# A nanobody on the helices of a DUF222 protein

The starting design is a 126-residue nanobody that rests all three of its CDR loops on a helical face of a DUF222 domain-containing protein from an Actinomycetota bacterium. All structures and binding changes here are computational predictions, not experimental observations.

Target sequence: MTHEHEHETNHEDALAPAYVALDEAEVALADLEARCCKPERSPRMKALADTLADVRSGLGRVDDDHDAADQVYESLGDAGSQIGWLQVGCCAENRLPLYHTLLENLTLTQRTVKKATGGGH

Starting nanobody: QVQLVESGGGPVEAGGSLRLSCAASGRTSSIASFAWFRQAPGKEREFLSVLNVPLGTISIADSVKGRFTMSRDPAKITVYLQMNGLKPEDTAVYYCAASQELSLRPRTSVSDYGDWGQGTQVTVSS

Computed backbone of the complex, before any changes:
């Protein structure tokens, strides 16, 4: 006899807004890549893309890895610093709304993870 | 964990200038905001300025705008508060603070910050 408790795990439902926000951040980054820098030659764009991928990977591990929420929180801080670095020398037209969209969605991702995991900080 | 150490305080005559420094160490790559606050005797901590790291923007409290400026040295993870035209009412302990929480808006409240330096005393004589 095995009970699979149909637990309403708040992690999956509570993290849904983080996945949506991360999708929006990835779209904004792709728009920046298309507008200004030659995307295949921009190490700063790649660094941010890689950091967003790390955030996504960490979101998927939150239920299985006690340290995952803290790692996601640190990766989001790294992404914030990378946005600051990416703006230096950027020539994309109408770039300010895209950087604001990036930061807004990373902020929402971070807040969602904090709420869903009991405020890992 | 982030450690913050303020320096550059001390006695100064009215009309004088001081530059405060805040050196950060530890997990500094994840800092999203740096701020300066002060606390005069018998008063609550007062917001002075904040750097939003992702946006690169600095906000300065109206009460000190035009006299105080904030800047940074990213190579040393150090922020500065330049204080000119000092007055006796500027006498206070000055604090550096940091937060890892991202925001589009300036984080101006004491409760926004989890990491604080020990403070540096500024005393302005008349």
């Amino acid at each position: 006899m095995t009970h699979e408790h149909e637990h309403e795990t708040n992690h999956e439902d509570a993290l849904a807004p983080a996945y949506v926000a991360l999708d929006e951040a990835e779209v904004a980054l792709a728009d920046l890549e298309a507008r200004c820098c030659k995307p295949e030659r921009s190490p700063r764009m790649k660094a941010l893309a890689d950091t967003l991928a790390d955030v996504r990977s960490g979101l998927g591990r939150v239920d299985d890895d006690h340290d995952a929420a803290d790692q996601v929180y640190e990766s989001l801080g790294d992404a914030g610093s990378q946005i600051g670095w990416l703006q230096v020398g950027c020539c994309a037209e109408n770039r300010l709304p895209l950087y604001h969209t990036l930061l807004e969605n990373l902020t929402l991702t971070q807040r969602t993870v904090k709420k869903a995991t009991g405020g890992g900080h | 964990q982030v450690q913050l150490v303020e320096s550059g305080g001390g006695p100064v005559e009215a009309g004088g200038s001081l530059r405060l420094s805040c050196a950060a160490s530890g997990r500094t790559s994840s800092i999203a905001s740096f701020a300066w606050f002060r606390q005069a005797p018998g008063k609550e901590r007062e917001f002075l300025s904040v750097l939003n790291v992702p946006l690169g923007t600095i906000s300065i409290a109206d009460s000190v705008k035009g006299r105080f400026t904030m800047s940074r040295d990213p190579a040393k993870i150090t922020v500065y508060l330049q204080m000119n035209g000092l007055k006796p009412e500027d006498t206070a302990v000055y604090y550096c603070a940091a937060s890892q929480e991202l925001s589009l808006r300036p984080r101006t409240s004491v409760s926004d910050y989890g990491d604080w330096g020990q403070g540096t005393q500024v005393t302005v004589s008349s």

Numbering is sequential along each chain, with no antibody scheme, and residues belong to the nanobody unless marked as the target's. In CDR1, R27 forms a salt bridge with target E74, S29 hydrogen-bonds to target D78 and S81, and S30 lies against target G77. In CDR2, P54 covers target G80 and, with L55, touches target L103.

In CDR3, L102 sits among target L76, L103, L106, T107 and Q110, while L104 leans on target H100, L103 and E104. Q100 makes a backbone hydrogen bond to target Q110, and E101 pairs with target K114. Each candidate is built from and compared with the template, the best design so far.

## The acidic patch and the leucine cluster

In the presence of R27K, F34Y and Q100Y, predicted binding to the target appears enhanced. K27 keeps the salt bridge to target E74 and adds one to target D78, a helical turn away. Y100 retains the backbone bond to target Q110, and position 34 has no steady contact before or after. The added charge pairing may help, but the substitutions are not tested separately. All three enter the template.

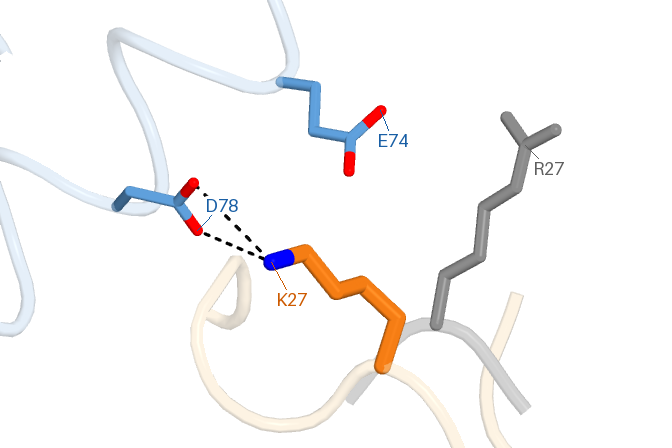
R27K beside target E74 and D78, with the old side chain gray, the new one orange and target residues blue. These views use one predicted model apiece and draw its polar contacts as dashes; the text goes by what most predictions agree on, which may be fewer bonds.

Next comes the mutant T28H, S29K, L102S; its computed binding is greatly diminished, and the template stays. The candidate cannot be placed reliably on the target, so only the old contacts offer clues. Serine is probably too small and polar to replace L102 among the target's leucines, although S29K also removes a hydroxyl beside target D78. T28 has no lasting contact to lose.

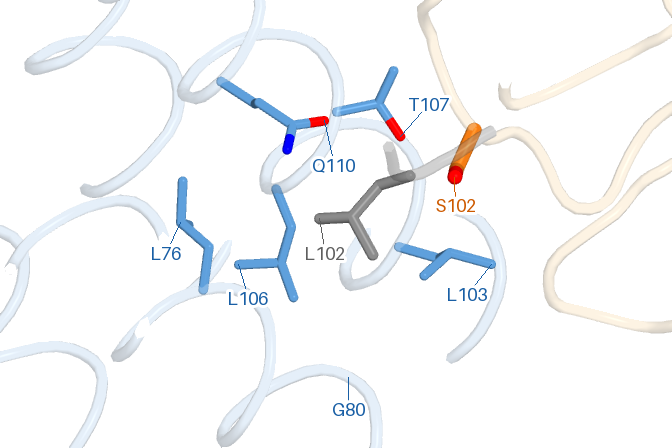
L102S among target L76, L103, L106, T107 and Q110.

Upon the substitutions L55H, L102H and S103L, the complex is predicted to form far less readily, and none is kept. No dependable arrangement emerges. Both original leucines touch target L103, and polar histidines may suit that greasy surface poorly. S103 only grazes target L103, T107 and R111, so added bulk there could also interfere.

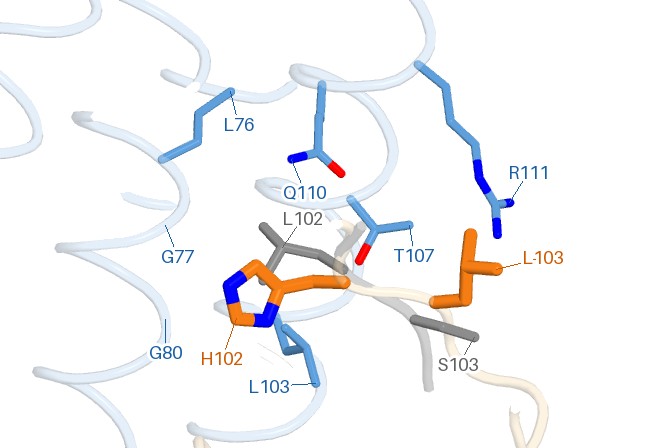
L102H and S103L, laid onto the template's pose, near target L76, L103, T107 and R111.

As a variant of the template, S30N is a stronger predicted binder. Serine only brushes target E74, G77 and D78, whereas asparagine settles against target E74 and G77. Glycine leaves an open spot on a helix, which the longer polar side chain plausibly fills. Elsewhere, V53 gains contact with target S81, and R107 is no longer close to the like-charged target R111. N30 joins the template.

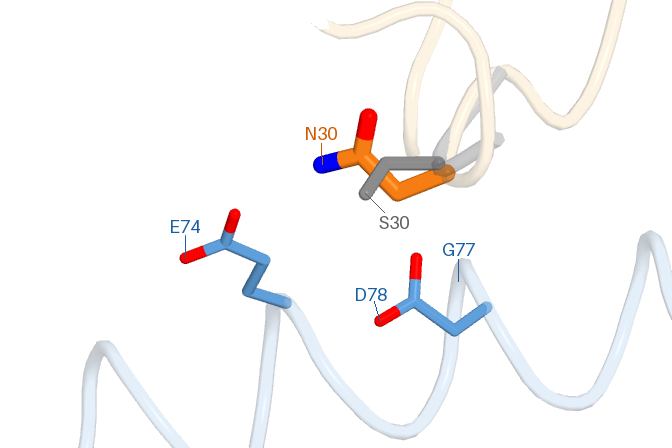
S30N next to target E74, G77 and D78.

In the presence of L102F alone, modelled binding appears sharply diminished, so leucine stays. Phenylalanine keeps leucine's partners and also reaches target G80, but N30 loses target E74 and V53 loses target S81. The ring may be too bulky to seat without disturbing the other loops. A side chain can touch more of the target and still make a poorer interface.

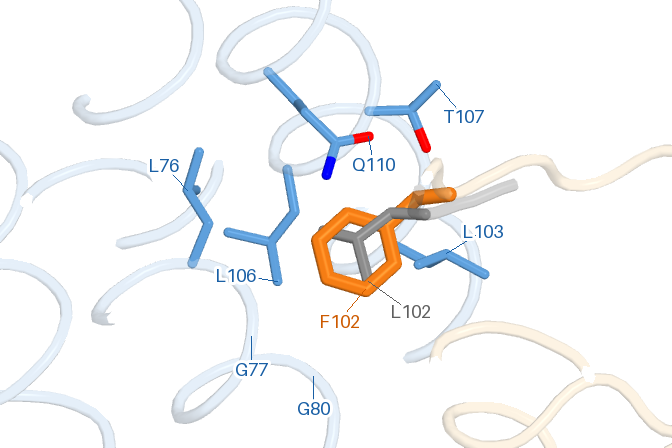
L102F amid target L76, G80, L103, L106, T107 and Q110.

## CDR2 and its neighboring loops

The next mutant carries N52Q, P54K and E101D; its predicted binding is much diminished, and it is set aside without a trustworthy structure. In the template, P54 fits against target G80, I83 and L103 and makes a backbone bond to target Q87. A flexible, charged lysine may spoil that close fit. E101D also shortens the side chain that reaches target K114, while N52Q lengthens one that just skims target L103.

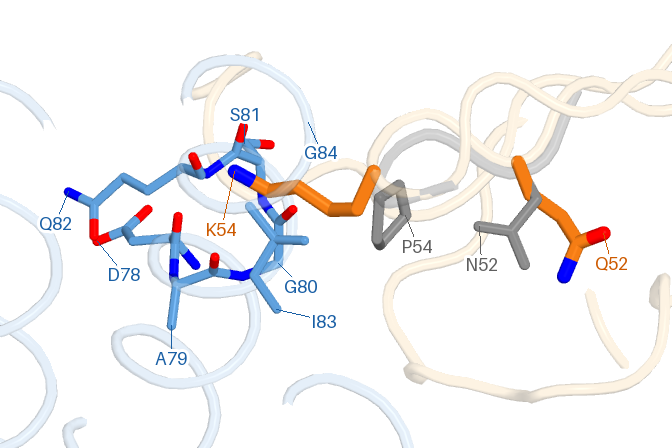
P54K and N52Q, overlaid on the template's pose, along the target stretch from D78 to G84.

With L55Q, I58V and S111D, the complex is expected to form more readily, and all three are carried forward. Q55 rests on target L103 as leucine does, and positions 58 and 111 make no steady contact in either form. N30 gains a backbone hydrogen bond to target D78, but the contacts do not reveal which substitution is responsible for the improvement.

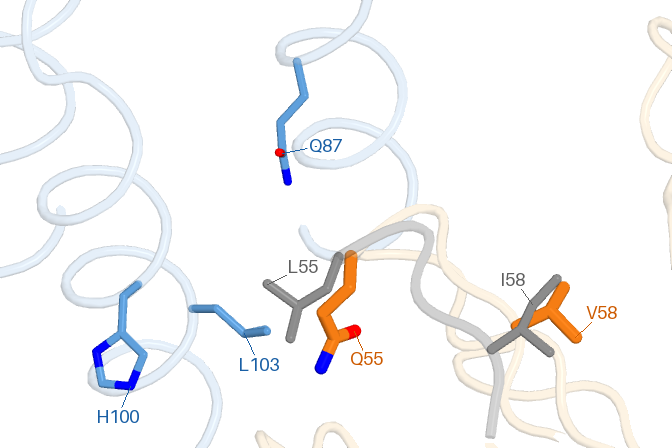
L55Q and I58V with target Q87, H100 and L103.

As a variant of this new template, the candidate with S29E, V53L and L102F is a far weaker predicted binder and is dropped. Its placement is uncertain. L102F is already costly alone. In addition, S29E puts a negative charge where serine bonds to the acidic target D78, and V53L may crowd target S81.

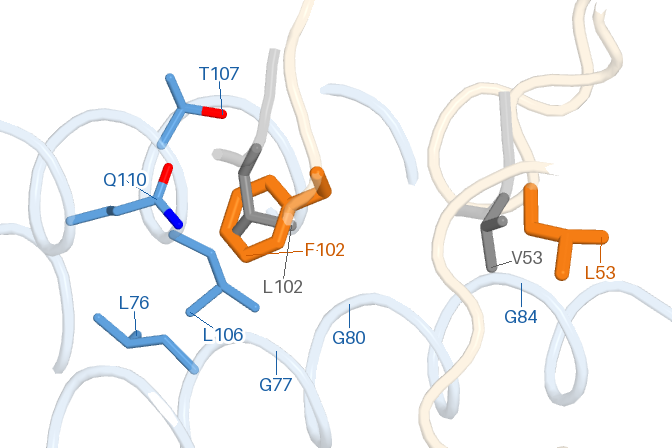
L102F and V53L near target L76, G80, G84, L106 and T107.

In the presence of K27R, N30S and Q55L, which restore starting residues, computed binding appears diminished. R27 pairs with target E74 in place of target D78. S30 loses the backbone bond to target D78 and scarcely reaches target G77, while L55 still meets target L103. P54 gains target I83, but V53 loses target S81. A looser hold around target D78 is a reasonable explanation, and the template stands.

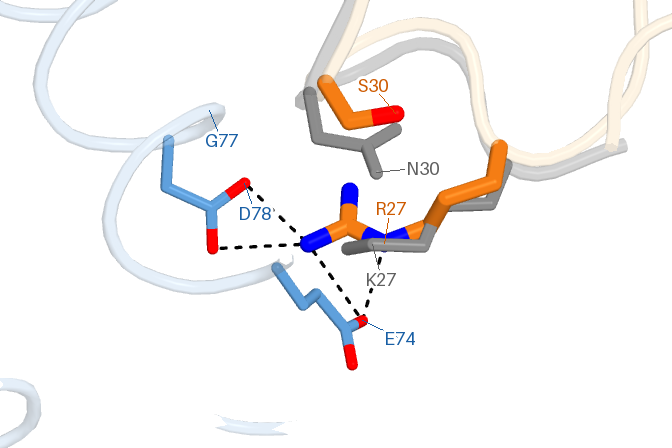
N30S and K27R facing target E74, G77 and D78.

## CDR3 and the loops across the helical face

For the mutant S29R, L102Y, L104M, predicted binding is greatly diminished, and no clear binding geometry is found. Tyrosine probably shares phenylalanine's difficulty at position 102. However, the S29 bond to target D78 and the fit of L104 against target H100, L103 and E104 are also at stake. Nothing is retained.

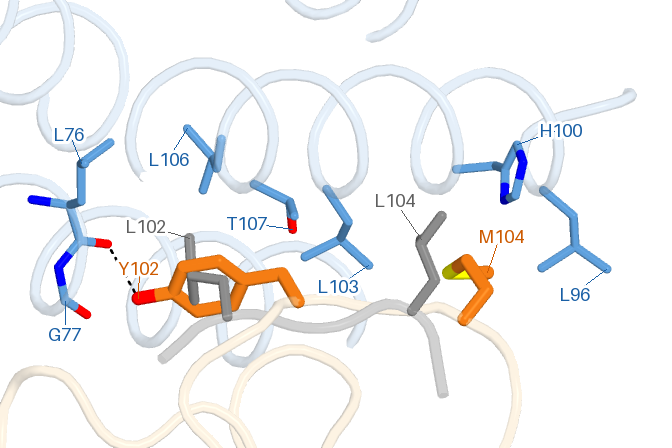
L102Y and L104M with target L76, H100, L103, L106 and T107.

Upon N30K, Q55L and L102T, the modelled complex forms far less readily, leaving the template unchanged. The new contacts are too uncertain to read. Threonine is shorter and more polar than leucine and may underfill the space between target L76 and L106. Lysine may fit poorly over target G77, whereas leucine at 55 is accommodated in earlier templates.

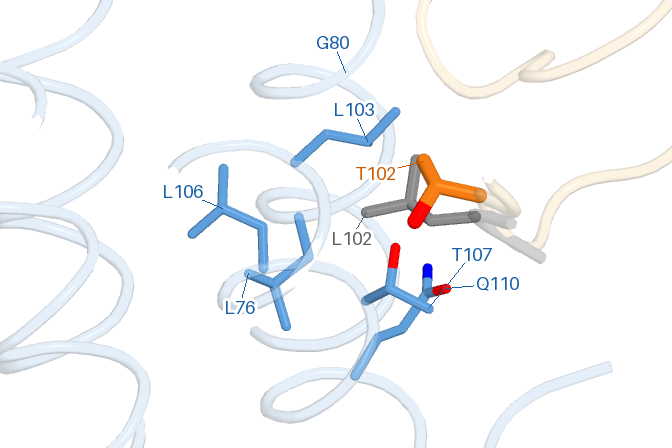
L102T, placed on the template's pose, among target L76, L103, L106 and Q110.

The variant with S29D, N30L and L104P is predicted to be a much weaker binder and is discarded. It too lacks a reliable structure. Aspartate may repel target D78, and leucine removes the polar group at position 30. Proline could bend CDR3 while giving up the contacts of L104 with target H100, L103 and E104.

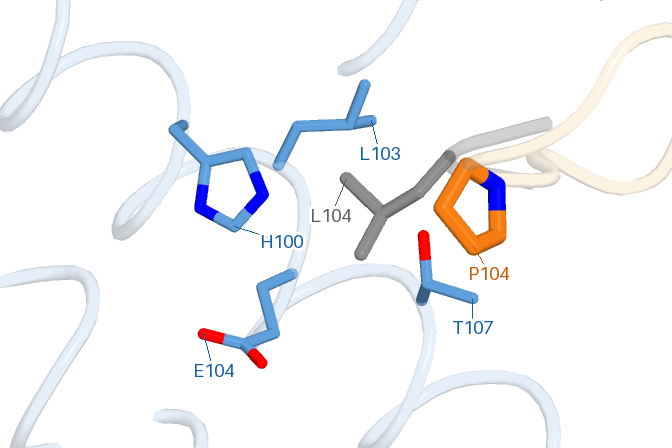
L104P, superimposed on the template's pose, beside target H100, L103, E104 and T107.

In the presence of P54Y, Y100L and S103R, predicted binding appears severely diminished, and the candidate is passed over with its orientation unresolved. Tyrosine may be too large where P54 approaches target G80, and arginine at 103 could bring positive charge near target R111. Y100 bonds to target Q110 through its backbone, which leucine could in principle also do.

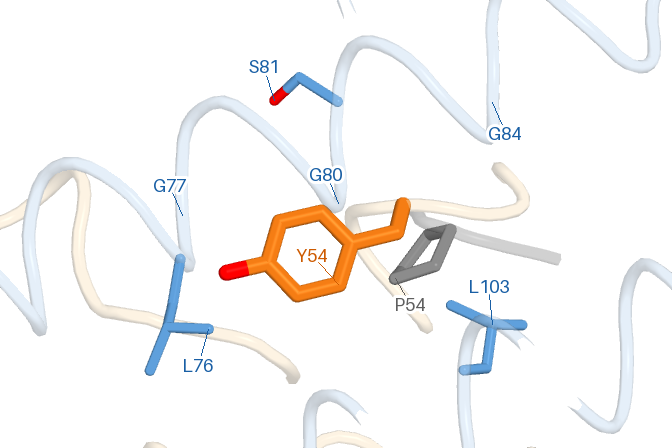
P54Y near target G77, G80, S81, G84 and L103.

Another mutant combines S29F, Q55F and L104E; its computed binding is greatly diminished, and it is not adopted. Here the nanobody shifts. F29 keeps the backbone bond to target S81 but trades target D78 for target W85, and F55 stays on target L103. Glutamate at 104 leaves leucine's partners for target T107, perhaps repelled by the target's own E104. I31 gains a backbone bond to target S81 and V53 reaches target G84 and W85, but K27 and N30 both release target D78, and N30 leaves target G77. The new contacts apparently do not repay these losses.

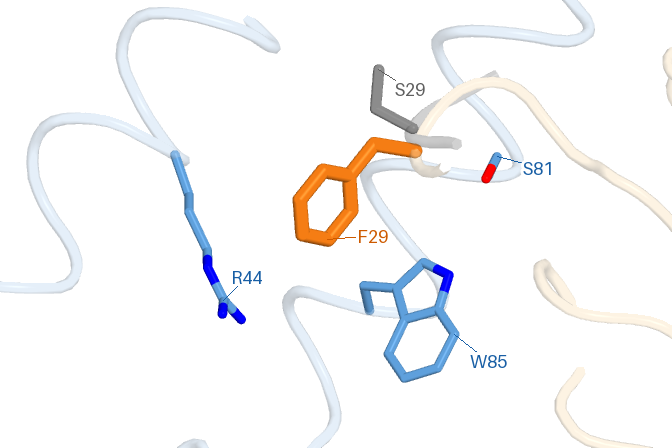
S29F, with the old binder laid onto the new pose, near target R44, S81 and W85.

## Single positions at the rim and center

Upon R107K, the complex is predicted to form about as readily, and the template keeps arginine. R107 lies near the positively charged target R111, while lysine has no steady contact. Any repulsion at this spot therefore seems to matter little.

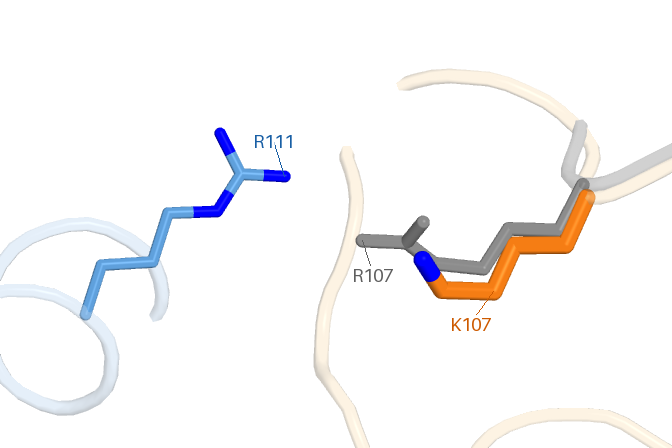
R107K and target R111.

As a variant of the template, L102I is expected to be about equally effective, and leucine is retained. Isoleucine preserves the contacts with target L76, L103, L106 and T107 and the backbone bond to target Q110. It no longer nestles against that glutamine, and Y100 loses its bond there. The site appears to accept a different branching pattern when size and aliphatic character are conserved.

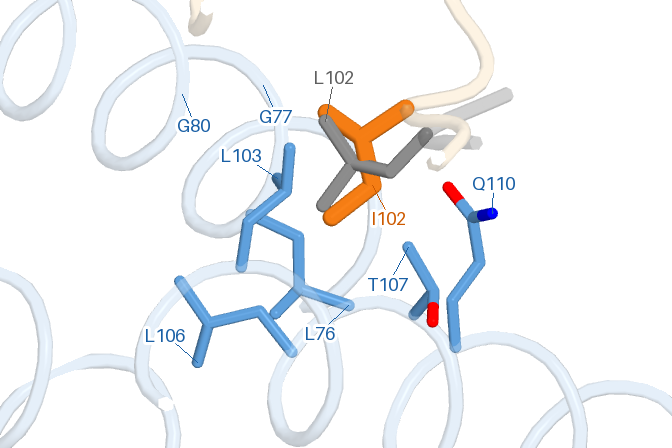
L102I surrounded by target L76, L103, L106, T107 and Q110.

In the presence of N30L, modelled binding appears greatly diminished, so asparagine stays. Leucine touches target E74 but gives up target G77 and the backbone bond to target D78. The K27 salt bridge and the L102 contact with target L76 also disappear. Since leucine and asparagine are similar in size, polarity or shape probably matters beside this acidic patch.

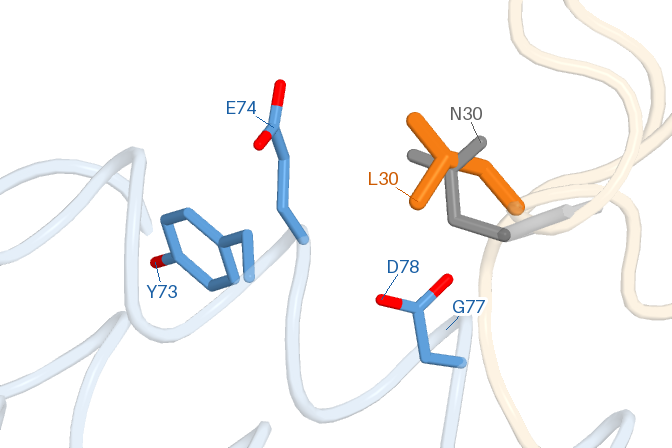
N30L beside target Y73, E74, G77 and D78.

## The whole interface

The best design carries R27K, S30N, F34Y, L55Q, I58V, Q100Y and S111D. Its predicted binding is far better than the starting design's, and its interface is modelled with confidence.

Final nanobody: QVQLVESGGGPVEAGGSLRLSCAASGKTSNIASYAWFRQAPGKEREFLSVLNVPQGTVSIADSVKGRFTMSRDPAKITVYLQMNGLKPEDTAVYYCAASYELSLRPRTSVDDYGDWGQGTQVTVSS

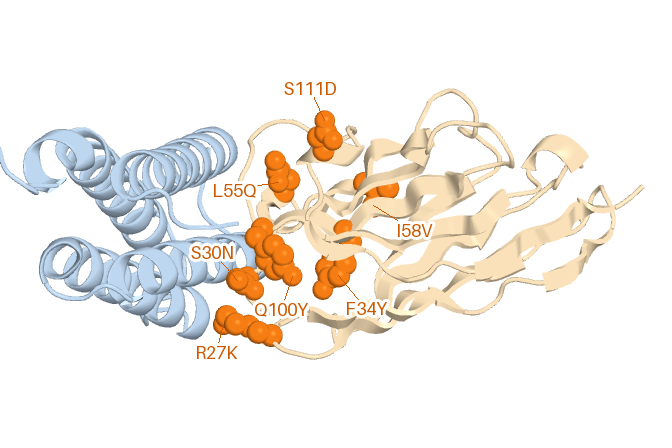
The final complex, with the target pale blue, the nanobody pale orange and side chains that differ from the start as orange spheres.

The predictions favor leucine or isoleucine at position 102, seated among target L76, L103 and L106, and a modest polar side chain at position 30, where asparagine outperforms serine and leucine over target G77. Single substitutions support both preferences and argue strongly against phenylalanine at 102 and leucine at 30.

The remaining preferences are less certain because they rest on contacts and combined substitutions. The favored design holds target D78 with a positive K27 and a small, hydrogen-bonding S29. It keeps compact P54 against target G80, hydrophobic L104 against target H100 and L103, and acidic E101 beside target K114. The predictions suggest avoiding polar residues at 102, bulky or charged residues at 29 and 54, and proline or an acid at 104.